Engineer: What surface does this binder cover on its target, the disease resistance protein BAK6-like isoform X1 from Miscanthus floridulus?

The target sequence is: MGLSGFLSPDIANLTGLTNISFAHNRLGGSIPNLSNLRNLQRLHLQENQLSGSVPETLGTINTLREIFLQYNNLNGTVPENLLNKTGLTYAFLPGNSFSPRPPH

The starting minibinder, 81 residues long, is: MILISVDDDSIILKFNGDDEDVESAKKYFLEIIKWFLKKNGFSEEEIKRKTKDALKLFDKVVNGKKSFRFRFRDLKKILSK

The two are predicted to dock like this:
Amino acid sequence: MGLSGFLSPDIANLTGLTNISFAHNRLGGSIPNLSNLRNLQRLHLQENQLSGSVPETLGTINTLREIFLQYNNLNGTVPENLLNKTGLTYAFLPGNSFSPRPPH
Amino acid sequence: MILISVDDDSIILKFNGDDEDVESAKKYFLEIIKWFLKKNGFSEEEIKRKTKDALKLFDKVVNGKKSFRFRFRDLKKILSK
């Protein structure tokens, strides 16, 4: 049984969060604006049913060190402020429909 | 460190030394519980009453602990009464 529905925007009210791990669930809908999570280091949302584009606001989280979004239904452009973020470990592929295609 | 993790059968919350984050985690725990109750067919009125019970459960389990796990199977039994 995996968590279904959507990732509630209210998770951004937990401003002390450092790690969010909802990988391997059935979450749908879009990724909400998480920029209030000024301490967030790890965002693991791989293997869900998330849709829409990756919010550019994720790149404004200076503490972010890991972001895994592979195996979803995401589209659009991966924000340049994420792809160019120094020290970020990321995975956007496989399993999404980004254009242009991110490196990995 | 504050971790929120949902695996196949449970909600895991982990706190490292900061009690003010427990209140924030409590709010998100209640959102997950409301989702759980709705999925299991409870009415909005029942959900309002049972979130009160879920809050008591959270407080009882988390008191003095930095890490705890809520299994969905156990929550279904406890909150169905």

Analyst: It covers an exposed strand edge, target Asn19 to Ser21, and neighbouring loops bearing the hydrophobic Leu3, Ile11, Leu14, Leu17 and Phe22. The binder's first strand pairs with that edge, and its first helix lies across the loops. However believable they seem, all structures and binding effects here are computed, not measured.

Engineer: The first trial is Val6→Thr + Glu31→His. Binder Val6, on the first strand, rests against target Leu3 and Phe22, while Glu31, on the first helix, hydrogen-bonds to target Ser8 near Asp10. Does the pair improve binding?

Analyst: No, predicted binding is worse, so the starting design remains the parent sequence. No reliable bound arrangement emerges. A hydroxyl among hydrophobic side chains may be costly, but either replacement could be responsible.

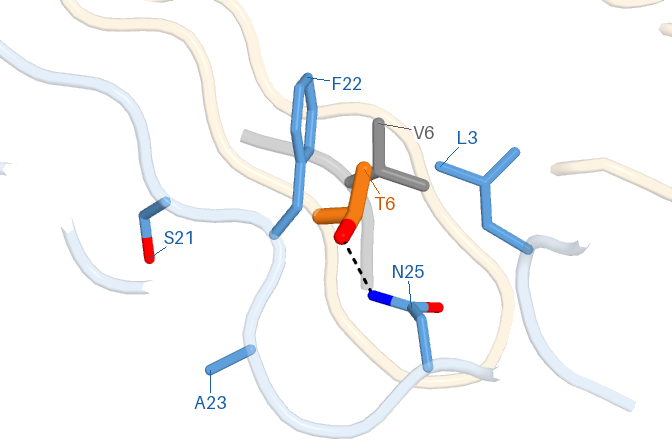
Val6→Thr beside target Leu3, Ser21, Phe22 and Asn25, with the old side chain gray, the new one orange and target residues blue. In every panel, a dashed line is a polar contact in that particular model; the text goes by what most predictions agree on, which may be fewer bonds.

Engineer: What is your verdict on Asp21→Glu, at a binder loop residue that grazes target Gly16?

Analyst: Neutral; predicted binding is flat, and the parent sequence stands. Glutamate finds no lasting contact, which suggests this position lies outside the working interface.

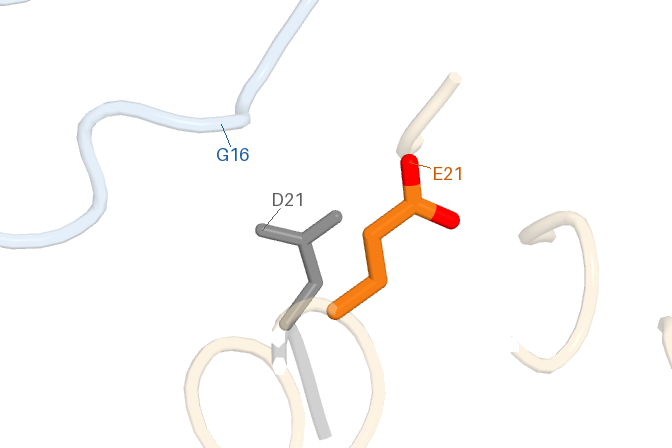
Asp21→Glu near target Gly16.

Engineer: Lys39, on the binder's first helix, only brushes target Ser4. Suppose I say Lys39→Glu would impair recognition. True?

Analyst: Not true; recognition is predicted to improve, and Glu39 enters the parent sequence. It lightly touches target Ser4, Gly5 and Phe6, while binder Ile4 gains contact with target Ile20. A carboxylate may suit this loop's hydroxyl and backbone amides, though such faint contacts leave the cause uncertain.

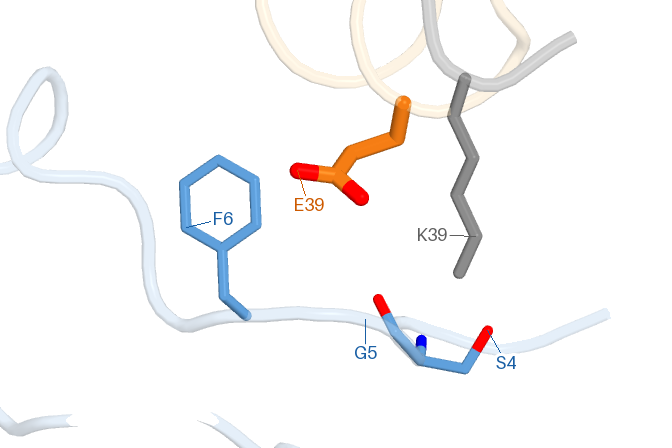
Lys39→Glu beside target Ser4, Gly5 and Phe6, with the old binder overlaid on the new pose.

Engineer: Phe72, on the binder's third helix, lies against target Gly2. Would Phe72→Trp make binding worse or better?

Analyst: Neither, according to the prediction, so Phe72 stays. Tryptophan covers target Met1 as well as Gly2, but extra ring area at the tip of the chain seems to add little.

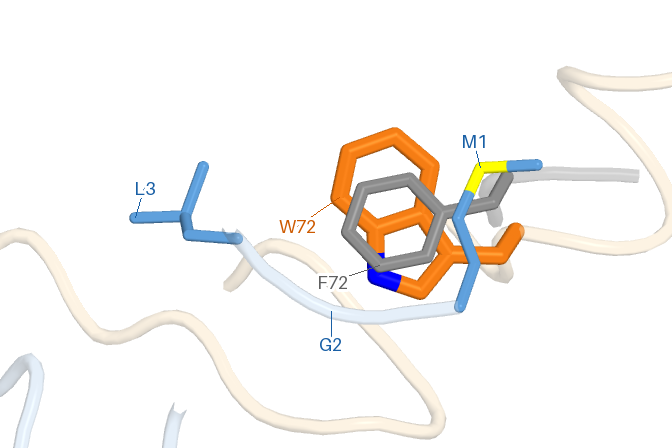
Phe72→Trp beside target Met1, Gly2 and Leu3.

Engineer: Binder Met1 skims target Thr18 and Asn19, and Phe36, on the first helix, currently has no stable target contact. Is Met1→Gly + Phe36→Ile predicted to strengthen or weaken binding?

Analyst: It is predicted to strengthen it, and both replacements carry forward. Ile36 settles against target Leu3, while Gly1 just reaches target Thr18. Binder Trp35 gains a hydrogen bond to the backbone of target Phe6 and contact with Leu27, though binder Ile4 leaves target Ile20. The smaller residue at 36 may seat the helix better, but this trial cannot apportion the credit.

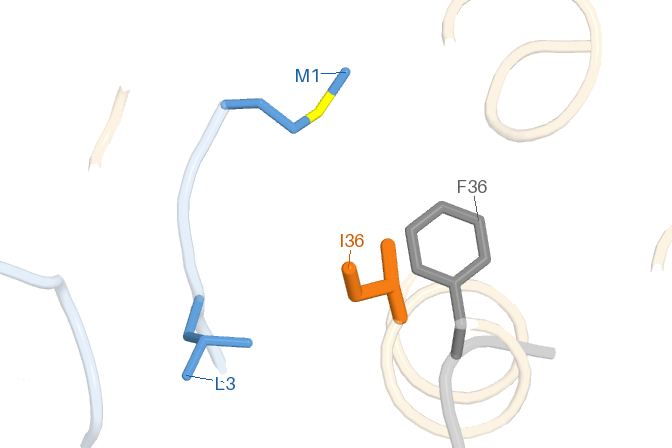
Phe36→Ile beside target Met1 and Leu3.

Engineer: Binder Ile2 touches target Gly16 and Leu17 and pairs its backbone with Thr18 and Asn19. Which way, if any, does Ile2→Val move binding?

Analyst: Downward: predicted binding deteriorates, and Ile2 stays. Valine keeps those partners and even adds a backbone hydrogen bond with target Gly16, so the contacts don't explain the decline. Perhaps the shorter side chain buries less hydrophobic surface.

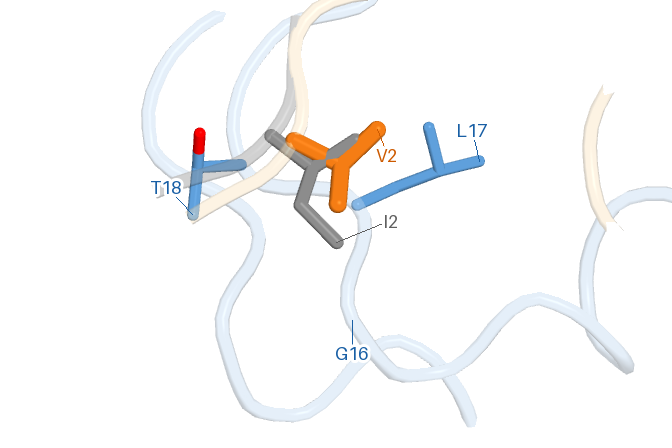
Ile2→Val beside target Gly16, Leu17 and Thr18.

Engineer: Does the binder do better with Ile36→Val, where the isoleucine leans on target Leu3?

Analyst: No, it is predicted to bind worse, so Ile36 is retained. Valine has no persistent target contact, probably because losing a carbon leaves it short of that leucine.

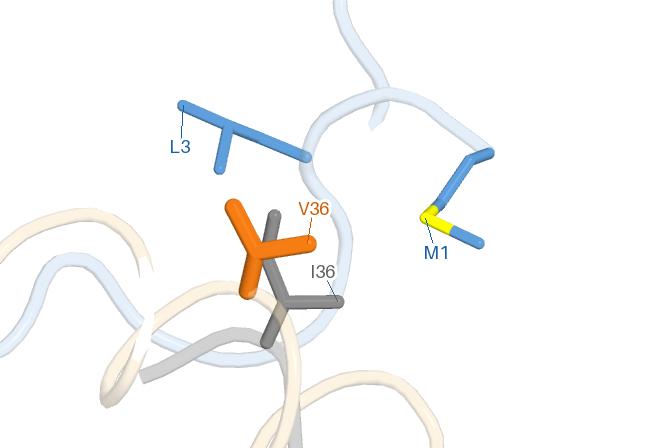
Ile36→Val near target Met1 and Leu3.

Engineer: Binder Glu31 now lies against target Leu14. How would you judge Glu31→Ser?

Analyst: Neutral; modelled binding is level, and the parent sequence is unchanged. Serine still touches target Leu14, suggesting that glutamate's charge and length bring no net benefit here.

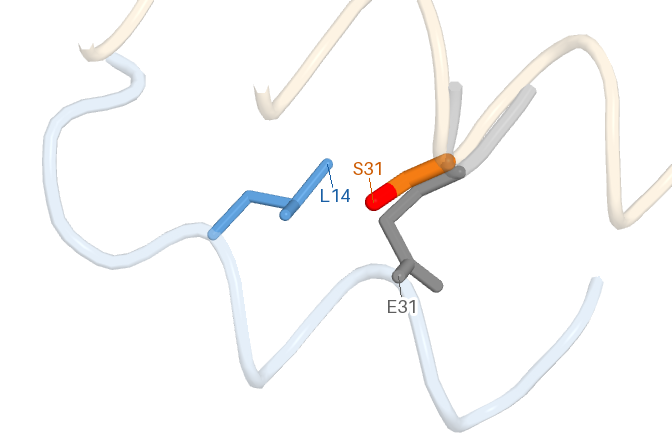
Glu31→Ser beside target Leu14.

Engineer: Tyr28, on the binder's first helix, contacts target Leu14 and Leu17 and hydrogen-bonds to the Gly16 backbone. Is it true that Tyr28→Trp would impair recognition?

Analyst: True, predicted recognition is severely impaired, and the replacement is dropped. The binder has no dependable placement on the target. The broader indole may not fit between the helix and this target loop.

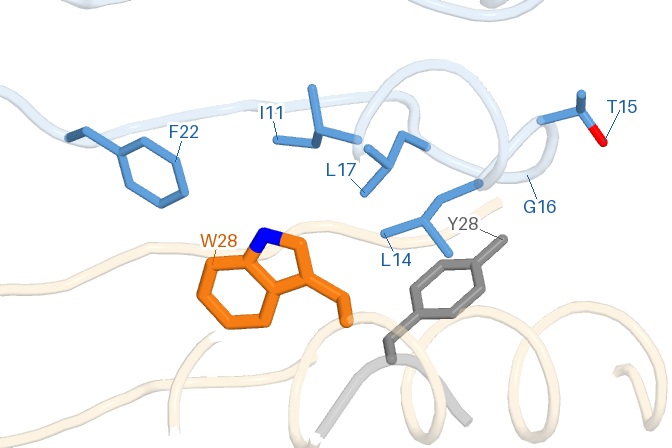
Tyr28→Trp among target Ile11, Leu14, Gly16, Leu17 and Phe22.

Engineer: Binder Gly1 grazes target Thr18, and binder Ile2 sits on target Gly16 and Leu17. Would Gly1→Asp + Ile2→Val make binding worse or better?

Analyst: Far worse in the prediction, so neither is kept. There is no trustworthy complex to inspect. Valine alone is already unfavourable, and the steeper fall suggests that aspartate adds a penalty, at least in this combination.

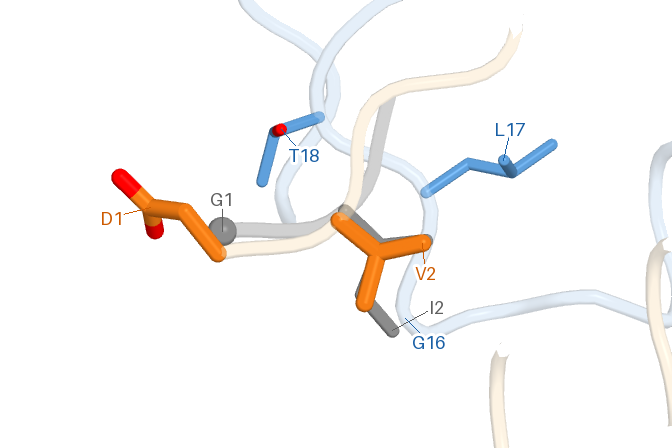
Gly1→Asp + Ile2→Val beside target Gly16, Leu17 and Thr18.

Engineer: Asp7, on the binder's first strand, makes glancing contact with target Gly2 and Asn25. Should Asp7→Tyr strengthen or weaken binding?

Analyst: It is predicted to weaken it, and Asp7 remains. Tyrosine finds no stable partner. Binder Asp8 loses its backbone pairing with target Met1, binder Lys38 its salt bridge to target Asp10, and binder Phe72 its contact with target Gly2. The ring may unsettle the fit around the target's N-terminus.

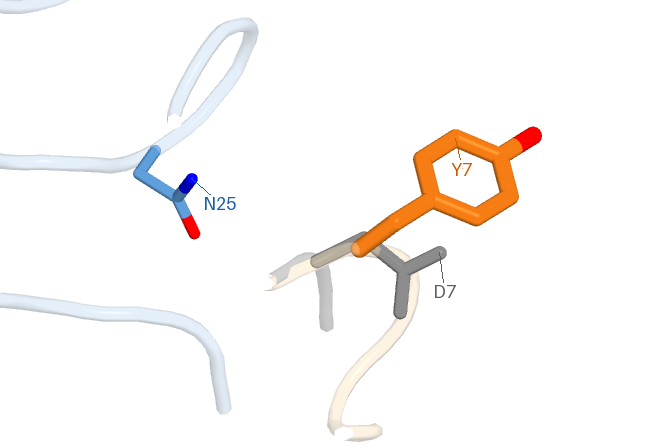
Asp7→Tyr near target Asn25.

Engineer: Give me the direction of any change for Ile2→Thr + Asp8→Ile. Binder Ile2 covers target Gly16 and Leu17, and Asp8, in a binder loop, pairs backbones with target Met1.

Analyst: Sharply downward: predicted binding deteriorates, and both are discarded. No convincing pose appears. Threonine makes a hydrophobic contact more polar and isoleucine could distort the loop, but their effects cannot be separated.

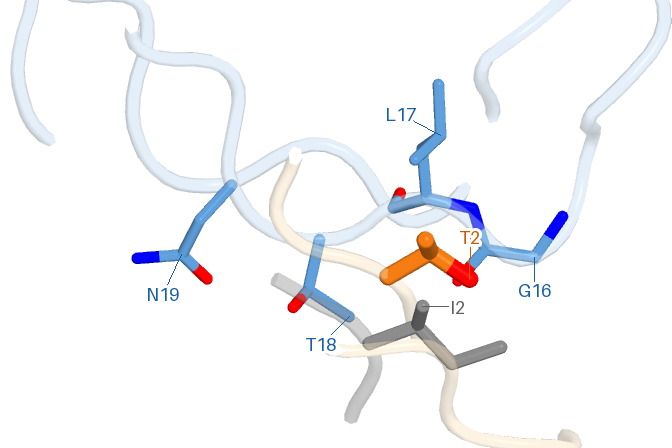
Ile2→Thr beside target Gly16, Leu17, Thr18 and Asn19.

Engineer: Binder Ile4 nestles against target Leu17 and Phe22, its backbone paired with Asn19 and Ser21. Is binding better with Ile4→Thr?

Analyst: No, it is predicted to be much worse, so Ile4 stays. The binder's placement becomes uncertain. Threonine suits strands as isoleucine does, so the likely problem is a smaller, polar side chain in the hydrophobic centre of the interface.

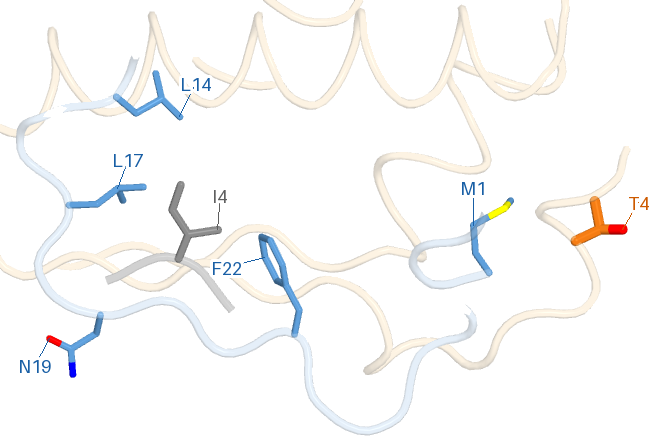
Ile4→Thr, overlaid on the earlier design's pose, near target Leu14, Leu17, Asn19 and Phe22.

Engineer: What verdict does Tyr28→Ala get? It removes the binder ring that touches target Leu14 and Leu17, along with its hydrogen bond to Gly16.

Analyst: Favourable; predicted binding goes up, and Ala28 joins the parent sequence. Alanine scarcely reaches those leucines, and binder Lys38 loses its salt bridge. However, binder Ile2 now pairs backbones with target Gly16, binder Ile4 regains target Ile20, and binder Ile32 meets target Phe22. Less bulk probably lets the surrounding residues settle closer, which also fits the tryptophan result.

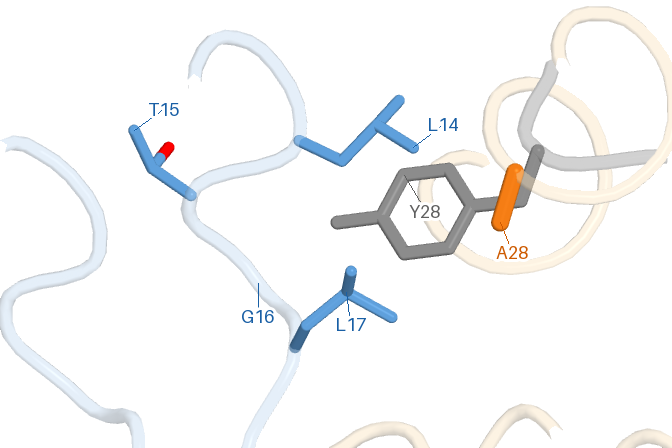
Tyr28→Ala beside target Leu14, Thr15, Gly16 and Leu17.

Engineer: Binder Glu31 touches target Leu14 and sits near the similarly charged target Asp10. Glu31→Phe would impair recognition: true or not?

Analyst: Not true; recognition is expected to improve, and Phe31 is carried forward. Its ring spreads over target Asp10, Ile11 and Leu14, while Asn16, on the binder's second strand, gains hydrogen bonds to target Thr18 and Asn19. Serine also removes the charge, without benefit in an earlier parent sequence, so added hydrophobic packing seems the likelier cause.

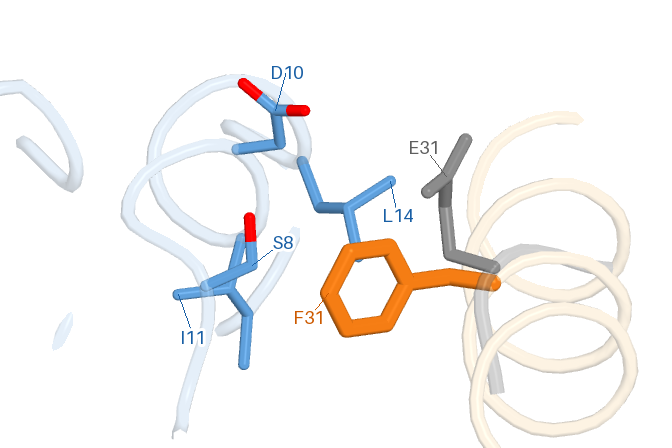
Glu31→Phe beside target Ser8, Asp10, Ile11 and Leu14.

Engineer: Binder Glu39 now rests on target Ser4 and hydrogen-bonds to it. Would Glu39→Asp be worse or better for binding?

Analyst: Neither better nor worse, as modelled, and Glu39 stays. Aspartate makes the same contacts, so the serine appears to accept a carboxylate at either length.

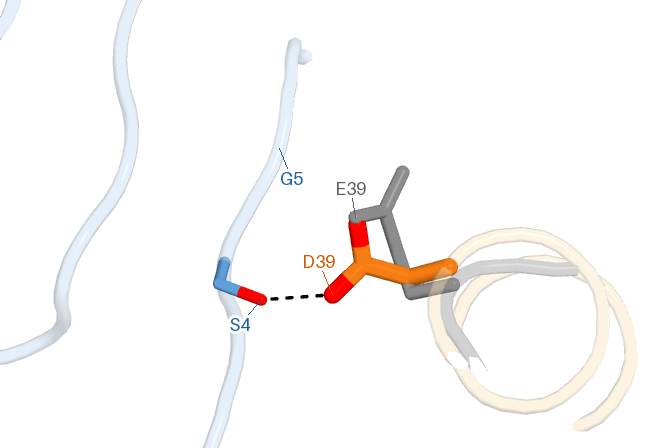
Glu39→Asp beside target Ser4 and Gly5.

Engineer: Binder Ile4 contacts target Leu17, Ile20 and Phe22, and binder Phe72 covers target Met1 and Gly2. Does Ile4→Trp + Phe72→Thr strengthen or weaken predicted binding?

Analyst: It is predicted to weaken it greatly, so neither is adopted. Trp4 keeps the backbone pairing and reaches target Ile11 and Leu14 but loses Ile20, while Thr72 holds only target Met1. Binder Ser5, Asp8 and Asn16 lose hydrogen bonds to target Ser21, Met1 and Thr18, respectively. The indole may displace the strand, though this trial alone cannot assign blame.

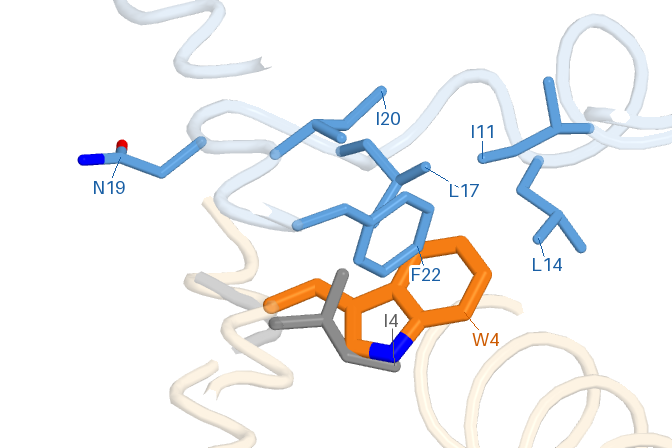
Ile4→Trp among target Ile11, Leu14, Leu17, Ile20 and Phe22.

Engineer: Starting from those same contacts, in which direction, if any, does Ile4→Leu + Phe72→Tyr take binding?

Analyst: No change is predicted, and the parent sequence holds. Leu4 keeps target Leu17 and Phe22 without Ile20, and Tyr72 covers target Met1 and Gly2. Binder Ser5 loses its hydrogen bond and binder Ile36 leaves target Leu3, but side chains of similar size apparently preserve enough of the fit.

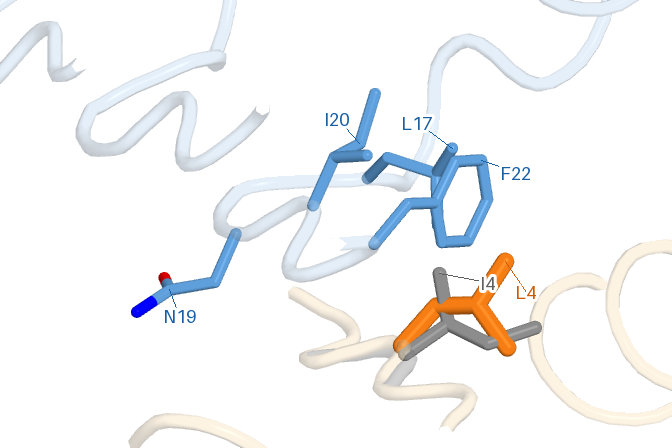
Ile4→Leu beside target Leu17, Asn19, Ile20 and Phe22.

Engineer: Does the binder bind better with Ile4→Trp alone, replacing the isoleucine against target Leu17, Ile20 and Phe22?

Analyst: No, predicted binding is far worse, and Ile4 is kept. Tryptophan again trades target Ile20 for Ile11 and Leu14, and binder Ser5 and Asn16 lose their hydrogen bonds to the target. This replacement suffices for a large decline with Phe72 intact, probably because its bulk strains the fit along the strand edge.

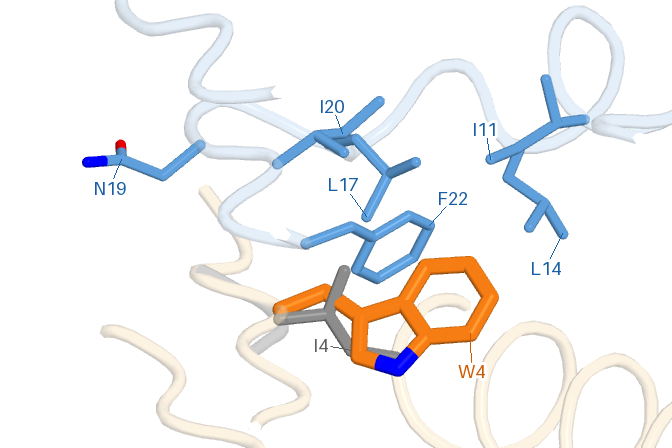
Ile4→Trp beside target Ile11, Leu14, Leu17, Asn19, Ile20 and Phe22.

Engineer: Which design comes out best overall?

Analyst: The one carrying Met1→Gly + Tyr28→Ala + Glu31→Phe + Phe36→Ile + Lys39→Glu. It is predicted to bind far better than the start, with a confidently modelled interface.

Its sequence is: GILISVDDDSIILKFNGDDEDVESAKKAFLFIIKWILKENGFSEEEIKRKTKDALKLFDKVVNGKKSFRFRFRDLKKILSK

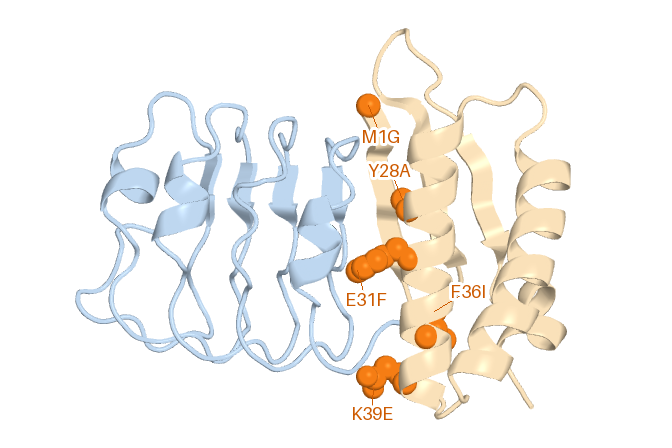
The whole final complex, with the target pale blue, the binder pale orange and side chains that differ from the start as orange spheres.

Engineer: So what does this target want from a binder?

Analyst: The predictions favour a strand paired with the target backbone from Gly16 to Ser21, carrying medium-sized aliphatic side chains. Binder Ile2 covers target Leu17, binder Ile4 covers target Leu17, Ile20 and Phe22, and binder Val6 covers target Leu3 and Phe22. Leucine also appears tolerable at position 4.

On the binder's first helix, they favour a small residue at 28, phenylalanine at 31 over target Ile11 and Leu14, isoleucine at 36 reaching target Leu3, and either acidic residue at 39 beside target Ser4. Binder Trp35, never varied, spans target Leu3, Leu7, Phe22 and Leu27. On the third helix, various aromatic rings at 72 can cover the target's N-terminus.

They disfavour a shorter side chain at binder positions 2 and 36, threonine at 4, tyrosine at 7, and tryptophan at 4 or 28, where added bulk seems to keep the rest of the binder from settling onto the target.